Student: How can a small binder grip a surface where greasy and aromatic side chains lie among charged ones? The target is a bacterial antitoxin SocA-like Panacea domain-containing protein.

Target: MSNIREKLRQHKRFSRENIADKTLSVNEADCERMSIPQSNIDKFKEVFIYIISKVSEKPNVGQTVLYKLLYFIDFDYYELYEEQLMGAKYIKNKYGPTPVNFAKIIQQMQKDGDCKEKKSEYYYEQIKYLPKRPANLSGLSERERRHIDVTLDKYSNKSAKALSDLSHKDIPWISAKDGEVIDYESVFYRTDATSVRSYEAD

Starting minibinder: MSLPPAAVGMIFANSKYIFESEEALREFIRELAKAKNNKERKKVLRKAGFRGRRYTEEFIEEMIKVAKEEFPEYWEEAERELQ

The predicted pose of the binder on its target:
Amino acid sequence: MSNIREKLRQHKRFSRENIADKTLSVNEADCERMSIPQSNIDKFKEVFIYIISKVSEKPNVGQTVLYKLLYFIDFDYYELYEEQLMGAKYIKNKYGPTPVNFAKIIQQMQKDGDCKEKKSEYYYEQIKYLPKRPANLSGLSERERRHIDVTLDKYSNKSAKALSDLSHKDIPWISAKDGEVIDYESVFYRTDATSVRSYEAD
Amino acid sequence: MSLPPAAVGMIFANSKYIFESEEALREFIRELAKAKNNKERKKVLRKAGFRGRRYTEEFIEEMIKVAKEEFPEYWEEAERELQ
Repeated sequence: MSNIREKLRQHKRFSRENIADKTLSVNEADCERMSIPQSNIDKFKEVFIYIISKVSEKPNVGQTVLYKLLYFIDFDYYELYEEQLMGAKYIKNKYGPTPVNFAKIIQQMQKDGDCKEKKSEYYYEQIKYLPKRPANLSGLSERERRHIDVTLDKYSNKSAKALSDLSHKDIPWISAKDGEVIDYESVFYRTDATSVRSYEAD
Repeated sequence: MSLPPAAVGMIFANSKYIFESEEALREFIRELAKAKNNKERKKVLRKAGFRGRRYTEEFIEEMIKVAKEEFPEYWEEAERELQ
């Protein structure tokens, strides 16, 4: 029995309420729209604040490194536990997986006083995000919290290039067409380059 | 839960990201072609570093199909060696 459809219905309600995108002309009373069917936007926001509170001071961590941290948190969790942690959607970009609607969500978070962006020049221009409030992780299980910490320990000191190169070896990214949504189920076809789960030998 | 045919094609089209060299890819294709049954084909996949949770017969059949289409010279080379 798939939890995806239940999360889709729940996400649709939260997406409309939490994004507060006043610039979109939406006939919400006349039809249903779904922007992020597998994710809880509130959960994504809290995980994002937690991530930047732990890693934003690191010189290597700008927007593109954050994209990979989010991606590997979600996809590694799915490989290990066959559940979506945040459940965000990611598309195949030239430099690796990129979260859908990231800019809109973060822009709203900045308006709400949750975080602040800052330009930084560390060898090249990058955008950094600074937390303006503590994260509330009460909605996460112990397993989810540990997984986030382990994933950050593994990847947060790597350069944008190293993470991009790693994502190019990742079957989910490889198997998607350019610009298309990357399928979570592809993690089960990973090679030794990125797999985080031990499978029995046949 | 096999990958769709287009996804398998993208894997082979992007083989430079998976295999360390053309010779590694050639050996993978040749071993795949020489394997007698799906148990042996699963061993070939594991040797090449694939860590799928389970390989269905449909997935293995699609891999064989795409390998023949994309690398016929390597496949035919292996078939000649079996004679």

Tutor: It must cover nonpolar patches without stranding charges away from water. All structures and binding effects here are model predictions, not experimental findings. Initially, the binder's first helix lies against target I171, I174 and S175, while its 49–53 loop forms backbone hydrogen bonds with target F188, R190 and D192. Each trial is compared with the reference, the best design so far.

Student: What happens with L3K and M10F?

Tutor: The variant is a far poorer predicted binder, with no reliable pose. Binder L3 lay against target S186 and Y189, and M10 against target S175–K177. Added charge or a rigid ring could disturb either fit.

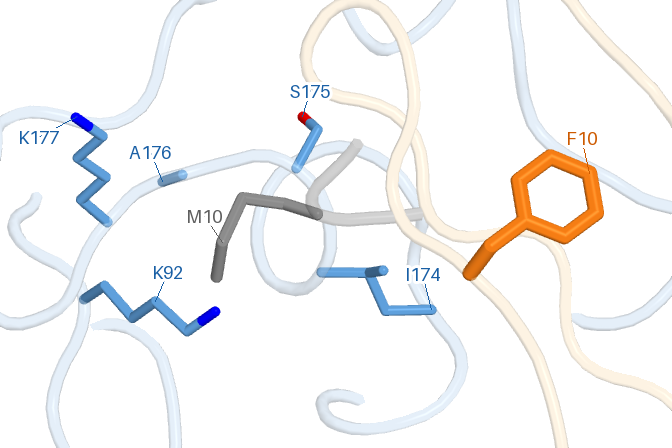
M10F overlaid on the earlier pose near target I174–K177, with old side chains gray, new ones orange and target residues blue. Dashes in these pictures mark polar contacts in a single prediction; the description keeps to bonds found in a majority of the models.

Student: And K42R with R54H?

Tutor: Predicted binding is about unchanged. Neither position touches the target steadily before or after, which may explain the tolerance, though the pose shifts.

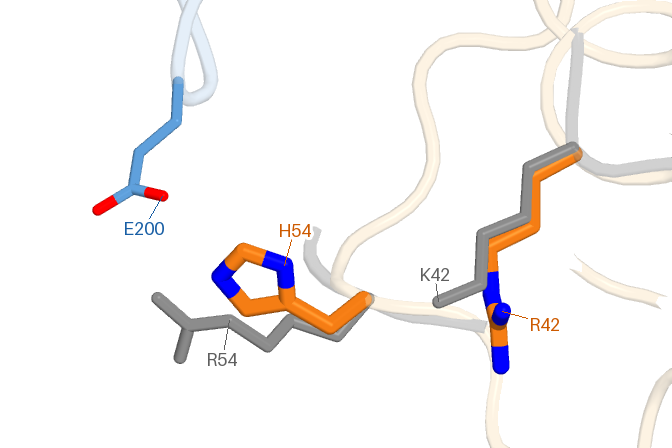
R54H and K42R, with the old binder overlaid on the new pose, and target E200.

Student: What about the loop mutations F50L and R53Q?

Tutor: They give a much poorer predicted binder that cannot be placed confidently. Binder F50 rested on target T191, while R53 met target Y199 and bonded backbone to backbone with F188. The smaller side chains may support this loop less well.

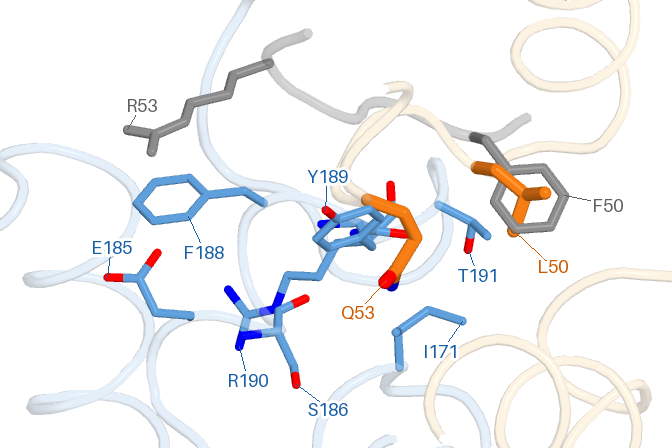
R53Q and F50L overlaid on the earlier pose near target F188–T191.

Student: Suppose M10I, K39Y, K42E and F50L come together?

Tutor: Again the predicted binder is far poorer, its pose uncertain. Binder K39 and K42 had no steady contacts, so suspicion falls on M10 and F50, which did.

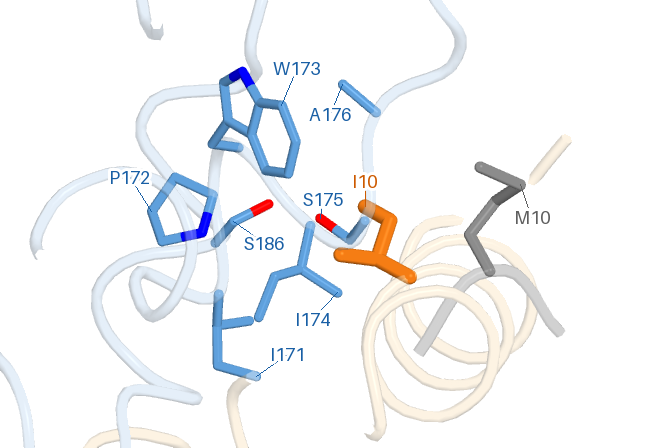
M10I overlaid on the earlier pose near target I171–A176.

Student: And M10I with N14G, both in the first helix?

Tutor: This too is a far poorer predicted binder, without a dependable pose. Glycine removes the side chain that touched target I174, and both glycine and branched isoleucine may weaken the helix.

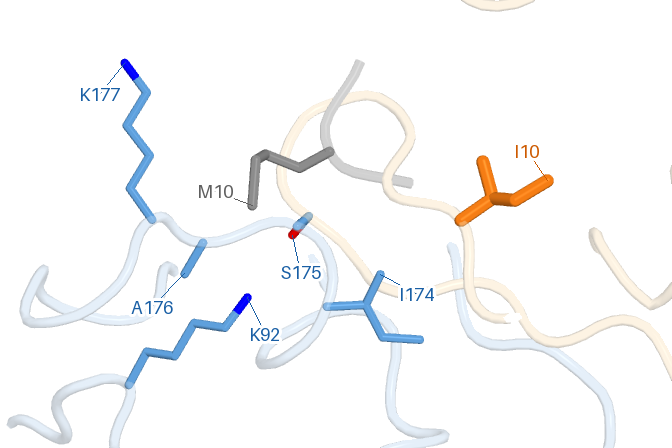
M10I overlaid on the earlier pose near target I174–K177.

Student: How does L3K fare alongside F59Q?

Tutor: The result is a poorer predicted binder, and its placement is unclear. Both original side chains leaned on target Y189, whose ring probably prefers nonpolar neighbors.

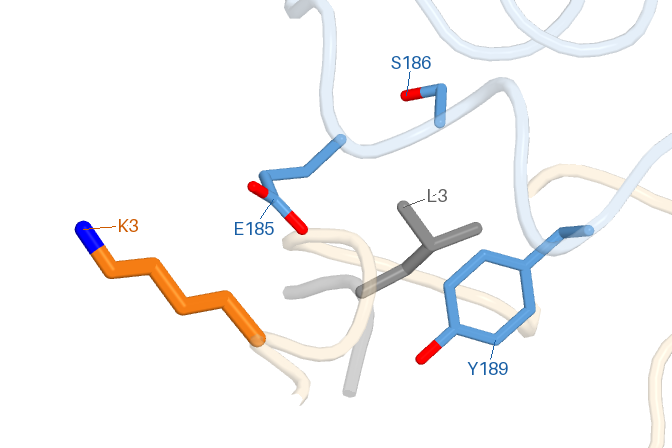
L3K overlaid on the earlier pose near target E185, S186 and Y189.

Student: What of Y17I, K34R, F50K and F59Q?

Tutor: That combination is a much poorer predicted binder, lacking a credible pose. It removes aromatic rings that touched target H168, T191 and Y189, while binder K34 had no steady partner. No single mutation can be blamed.

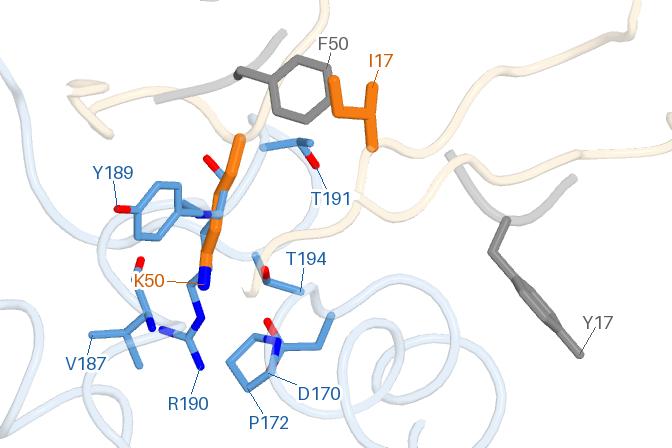
F50K and Y17I overlaid on the earlier pose near target D170, P172 and Y189–T191.

Student: Take N14L, Y17F, I18T and R53L.

Tutor: They make a far poorer predicted binder, with no trustworthy pose. Threonine offers less nonpolar surface where binder I18 met target I171 and I174, and leucine shortens the reach of position 53. Either might contribute.

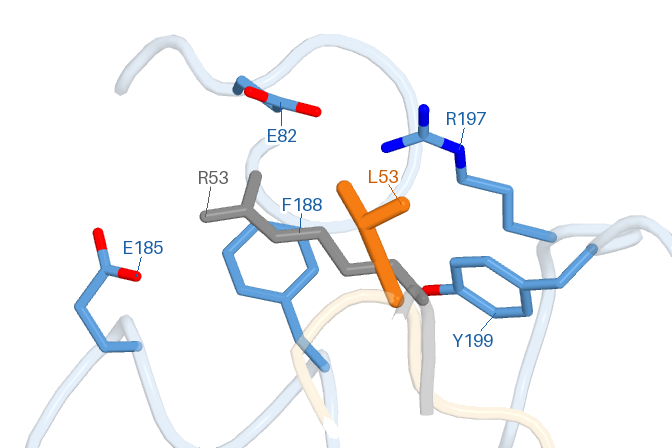
R53L overlaid on the earlier pose near target E82, F188, R197 and Y199.

Student: What about Y17E, F50K, R51K and G52I?

Tutor: Here the predicted binder is much poorer, and no pose is convincing. Binder R51 formed a salt bridge with target D192, and G52 a backbone bond with target F188. Lysine keeps the charge, but isoleucine may forbid a loop shape that glycine allows.

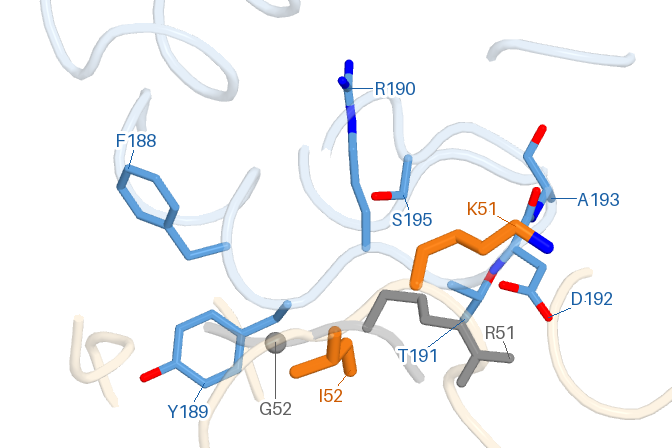
R51K and G52I overlaid on the earlier pose near target F188–A193.

Student: And L3D with A6S?

Tutor: The pair yields a poorer predicted binder, in a shifted pose. Aspartate loses the leucine's contacts with target S186 and Y189, and serine loses a faint touch on target K177. Position 3 seems to prefer a nonpolar side chain.

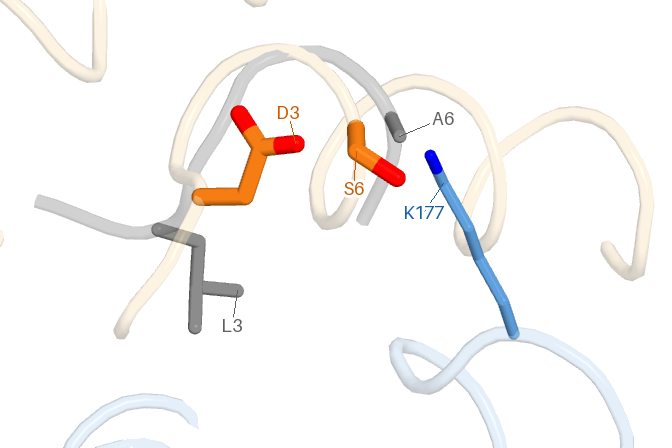
L3D and A6S, with the old binder overlaid on the new pose, and target K177.

Student: What do P4D, K16L, Y17L and I18L do?

Tutor: They produce a better predicted binder, which becomes the reference. The pose shifts: binder position 17 moves from target H168 to target L8, which binder L16 also grazes. Binder L18 meets target K169 and I174, while D4 makes no steady contact. Elsewhere, binder I11 gains target Y189, and G52 bonds to target R190's backbone. Leucines plausibly suit this nonpolar patch, but the credit is shared.

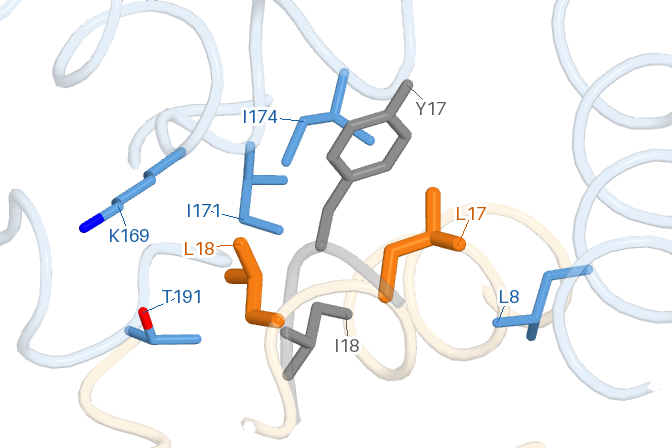
I18L and Y17L, with the old binder overlaid on the new pose, near target L8, K169 and I174.

Student: From there, what about N14D and E20P?

Tutor: This is a poorer predicted binder. Binder position 14 still touches target I174, and P20 newly brushes target M1. The pose moves, however, and binder R51 loses its backbone bond to target R190, perhaps outweighing gains elsewhere.

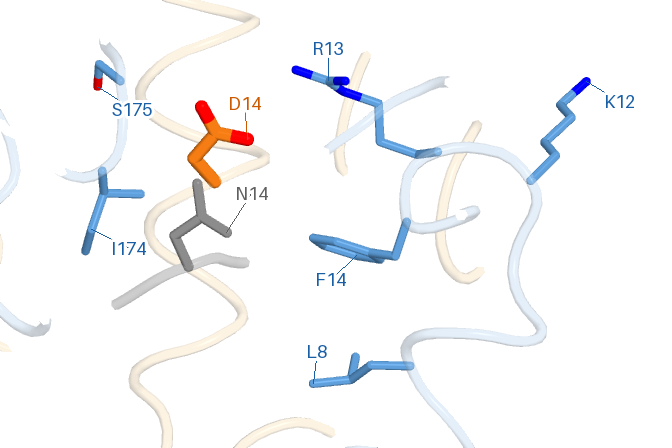
N14D near target L8, I174 and S175.

Student: And N14W, E22I, G49E and R53G?

Tutor: The outcome is a far poorer predicted binder with an unresolved pose. Glycine removes the salt bridge binder R53 now makes with target E82. Tryptophan may crowd target I174, and G49E may distort the backbone bond to target D192.

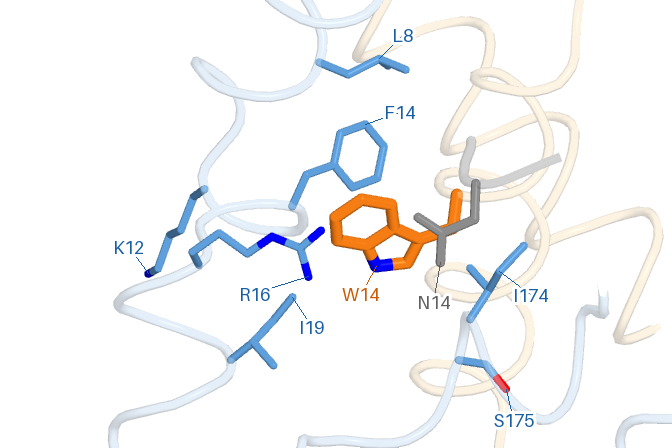
N14W near target L8, F14, I174 and S175.

Student: What happens in the fourth helix with V66F and E70D?

Tutor: The design is a much poorer predicted binder, even though binder F66 gains contacts with target R13 and F14. The shorter D70 keeps the hydrogen bond to target H11 but loses one to target K7. These changes hardly explain so large a drop.

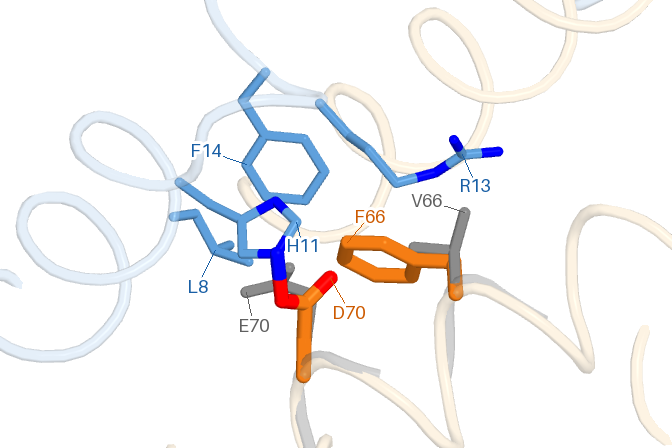
E70D and V66F, with the old binder overlaid on the new pose, near target H11, R13 and F14.

Student: How about L3I, L17K, F50H and R54K?

Tutor: Together they give a far poorer predicted binder. Binder I3 keeps target Y189, K54 gains it, and H50 only skims target T191. Binder K17 still touches target L8 but sits near the like charge of target R16. The pose shifts and binder G52 and R53 lose backbone bonds, so repulsion and a loosened loop may both matter.

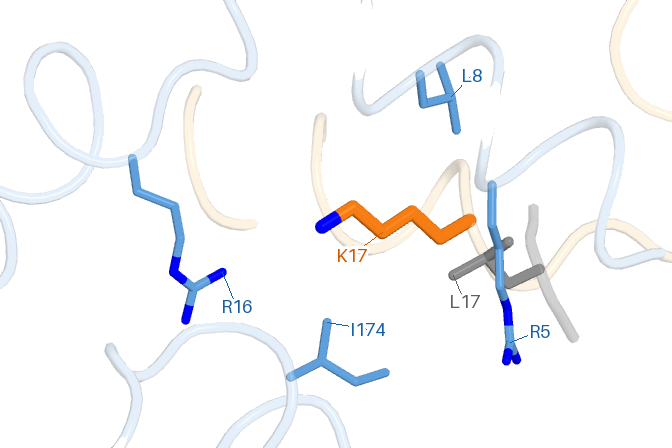
L17K near target L8 and R16.

Student: And L17Y with R53Q?

Tutor: It is a much poorer predicted binder, with no assured pose. Tyrosine replaces the leucine against target L8, and neutral glutamine cannot form a salt bridge with target E82. Every replacement of binder R53 accompanies a large loss, though never in isolation.

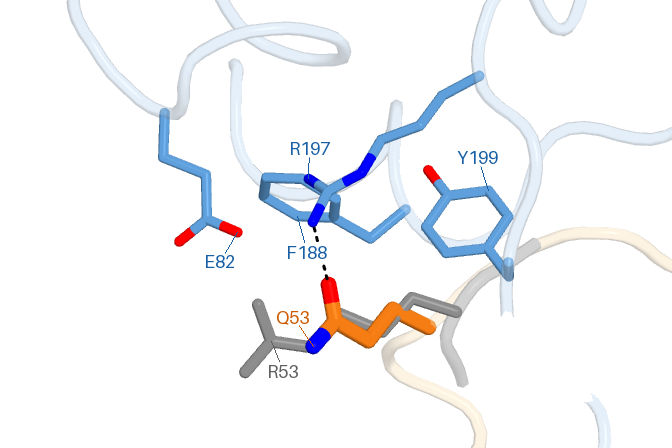
R53Q near target E82, F188, R197 and Y199.

Student: What of M10E and K39E?

Tutor: This is neither a clearly better nor a poorer predicted binder, so the reference stays. Position 10 trades packing on target F14 and S15 for a glancing contact with target R13, and position 39 remains unengaged. A new salt bridge from binder R54 to target E82 may compensate.

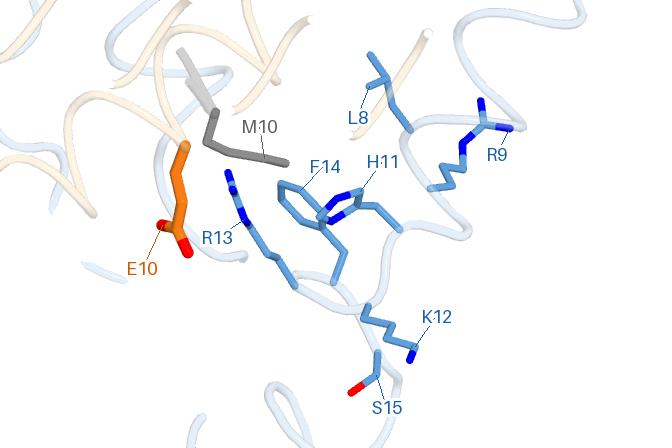
M10E near target R13, F14 and S15.

Student: And V8L with N14D?

Tutor: This is a far better predicted binder and the new reference. Binder V8 scarcely reached target Y189, whereas the longer leucine rests against it. Binder D14 keeps target I174 and adds a hydrogen bond to target S175, while in the shifted pose binder R46 gains target Y199. N14D also appeared in a poorer variant with E20P, so its value may depend on context, and neither mutation earns sole credit.

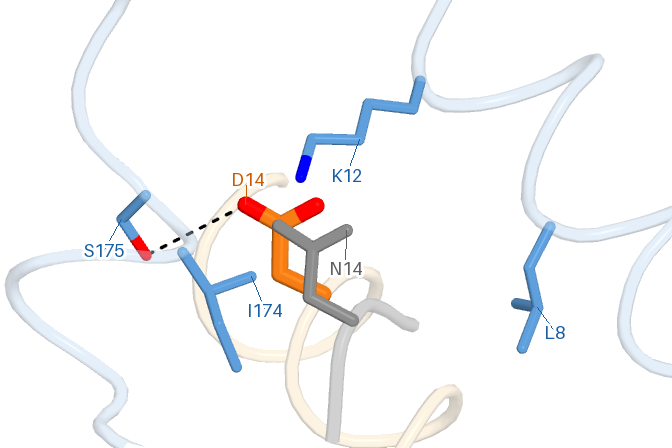
N14D near target I174 and S175.

Student: Which design is best overall?

Tutor: The one carrying P4D, V8L, N14D, K16L, Y17L and I18L. It is a far better predicted binder than the start, with a confidently modelled interface.

Final minibinder: MSLDPAALGMIFADSLLLFESEEALREFIRELAKAKNNKERKKVLRKAGFRGRRYTEEFIEEMIKVAKEEFPEYWEEAERELQ

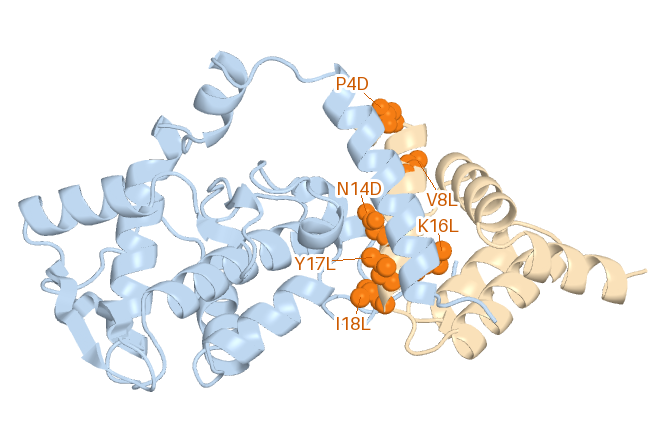
The final complex, with the target pale blue, the binder pale orange and side chains that differ from the start as orange spheres.

Student: So what does this target want?

Tutor: The predictions favor surrounding target Y189 with hydrophobic and aromatic side chains, here binder L3, L8, I11, Y55 and F59. They favor leucines at binder positions 16–18, against target L8 and I174, and a hydrogen-bond acceptor at 14 facing target S175.

The binder loop should keep G49 and G52 and its backbone pairing with target F188, R190 and D192. Its arginines meet target acids: R51 pairs with D192, and R53 with E82. Binder E70 supplies a hydrogen bond to target H11.

Although the mutations always come in groups, the predictions argue against charge at binder position 3, lysine at 17, glutamine at 59, replacing F50 or R53, and combining a bulkier 66 with a shorter 70.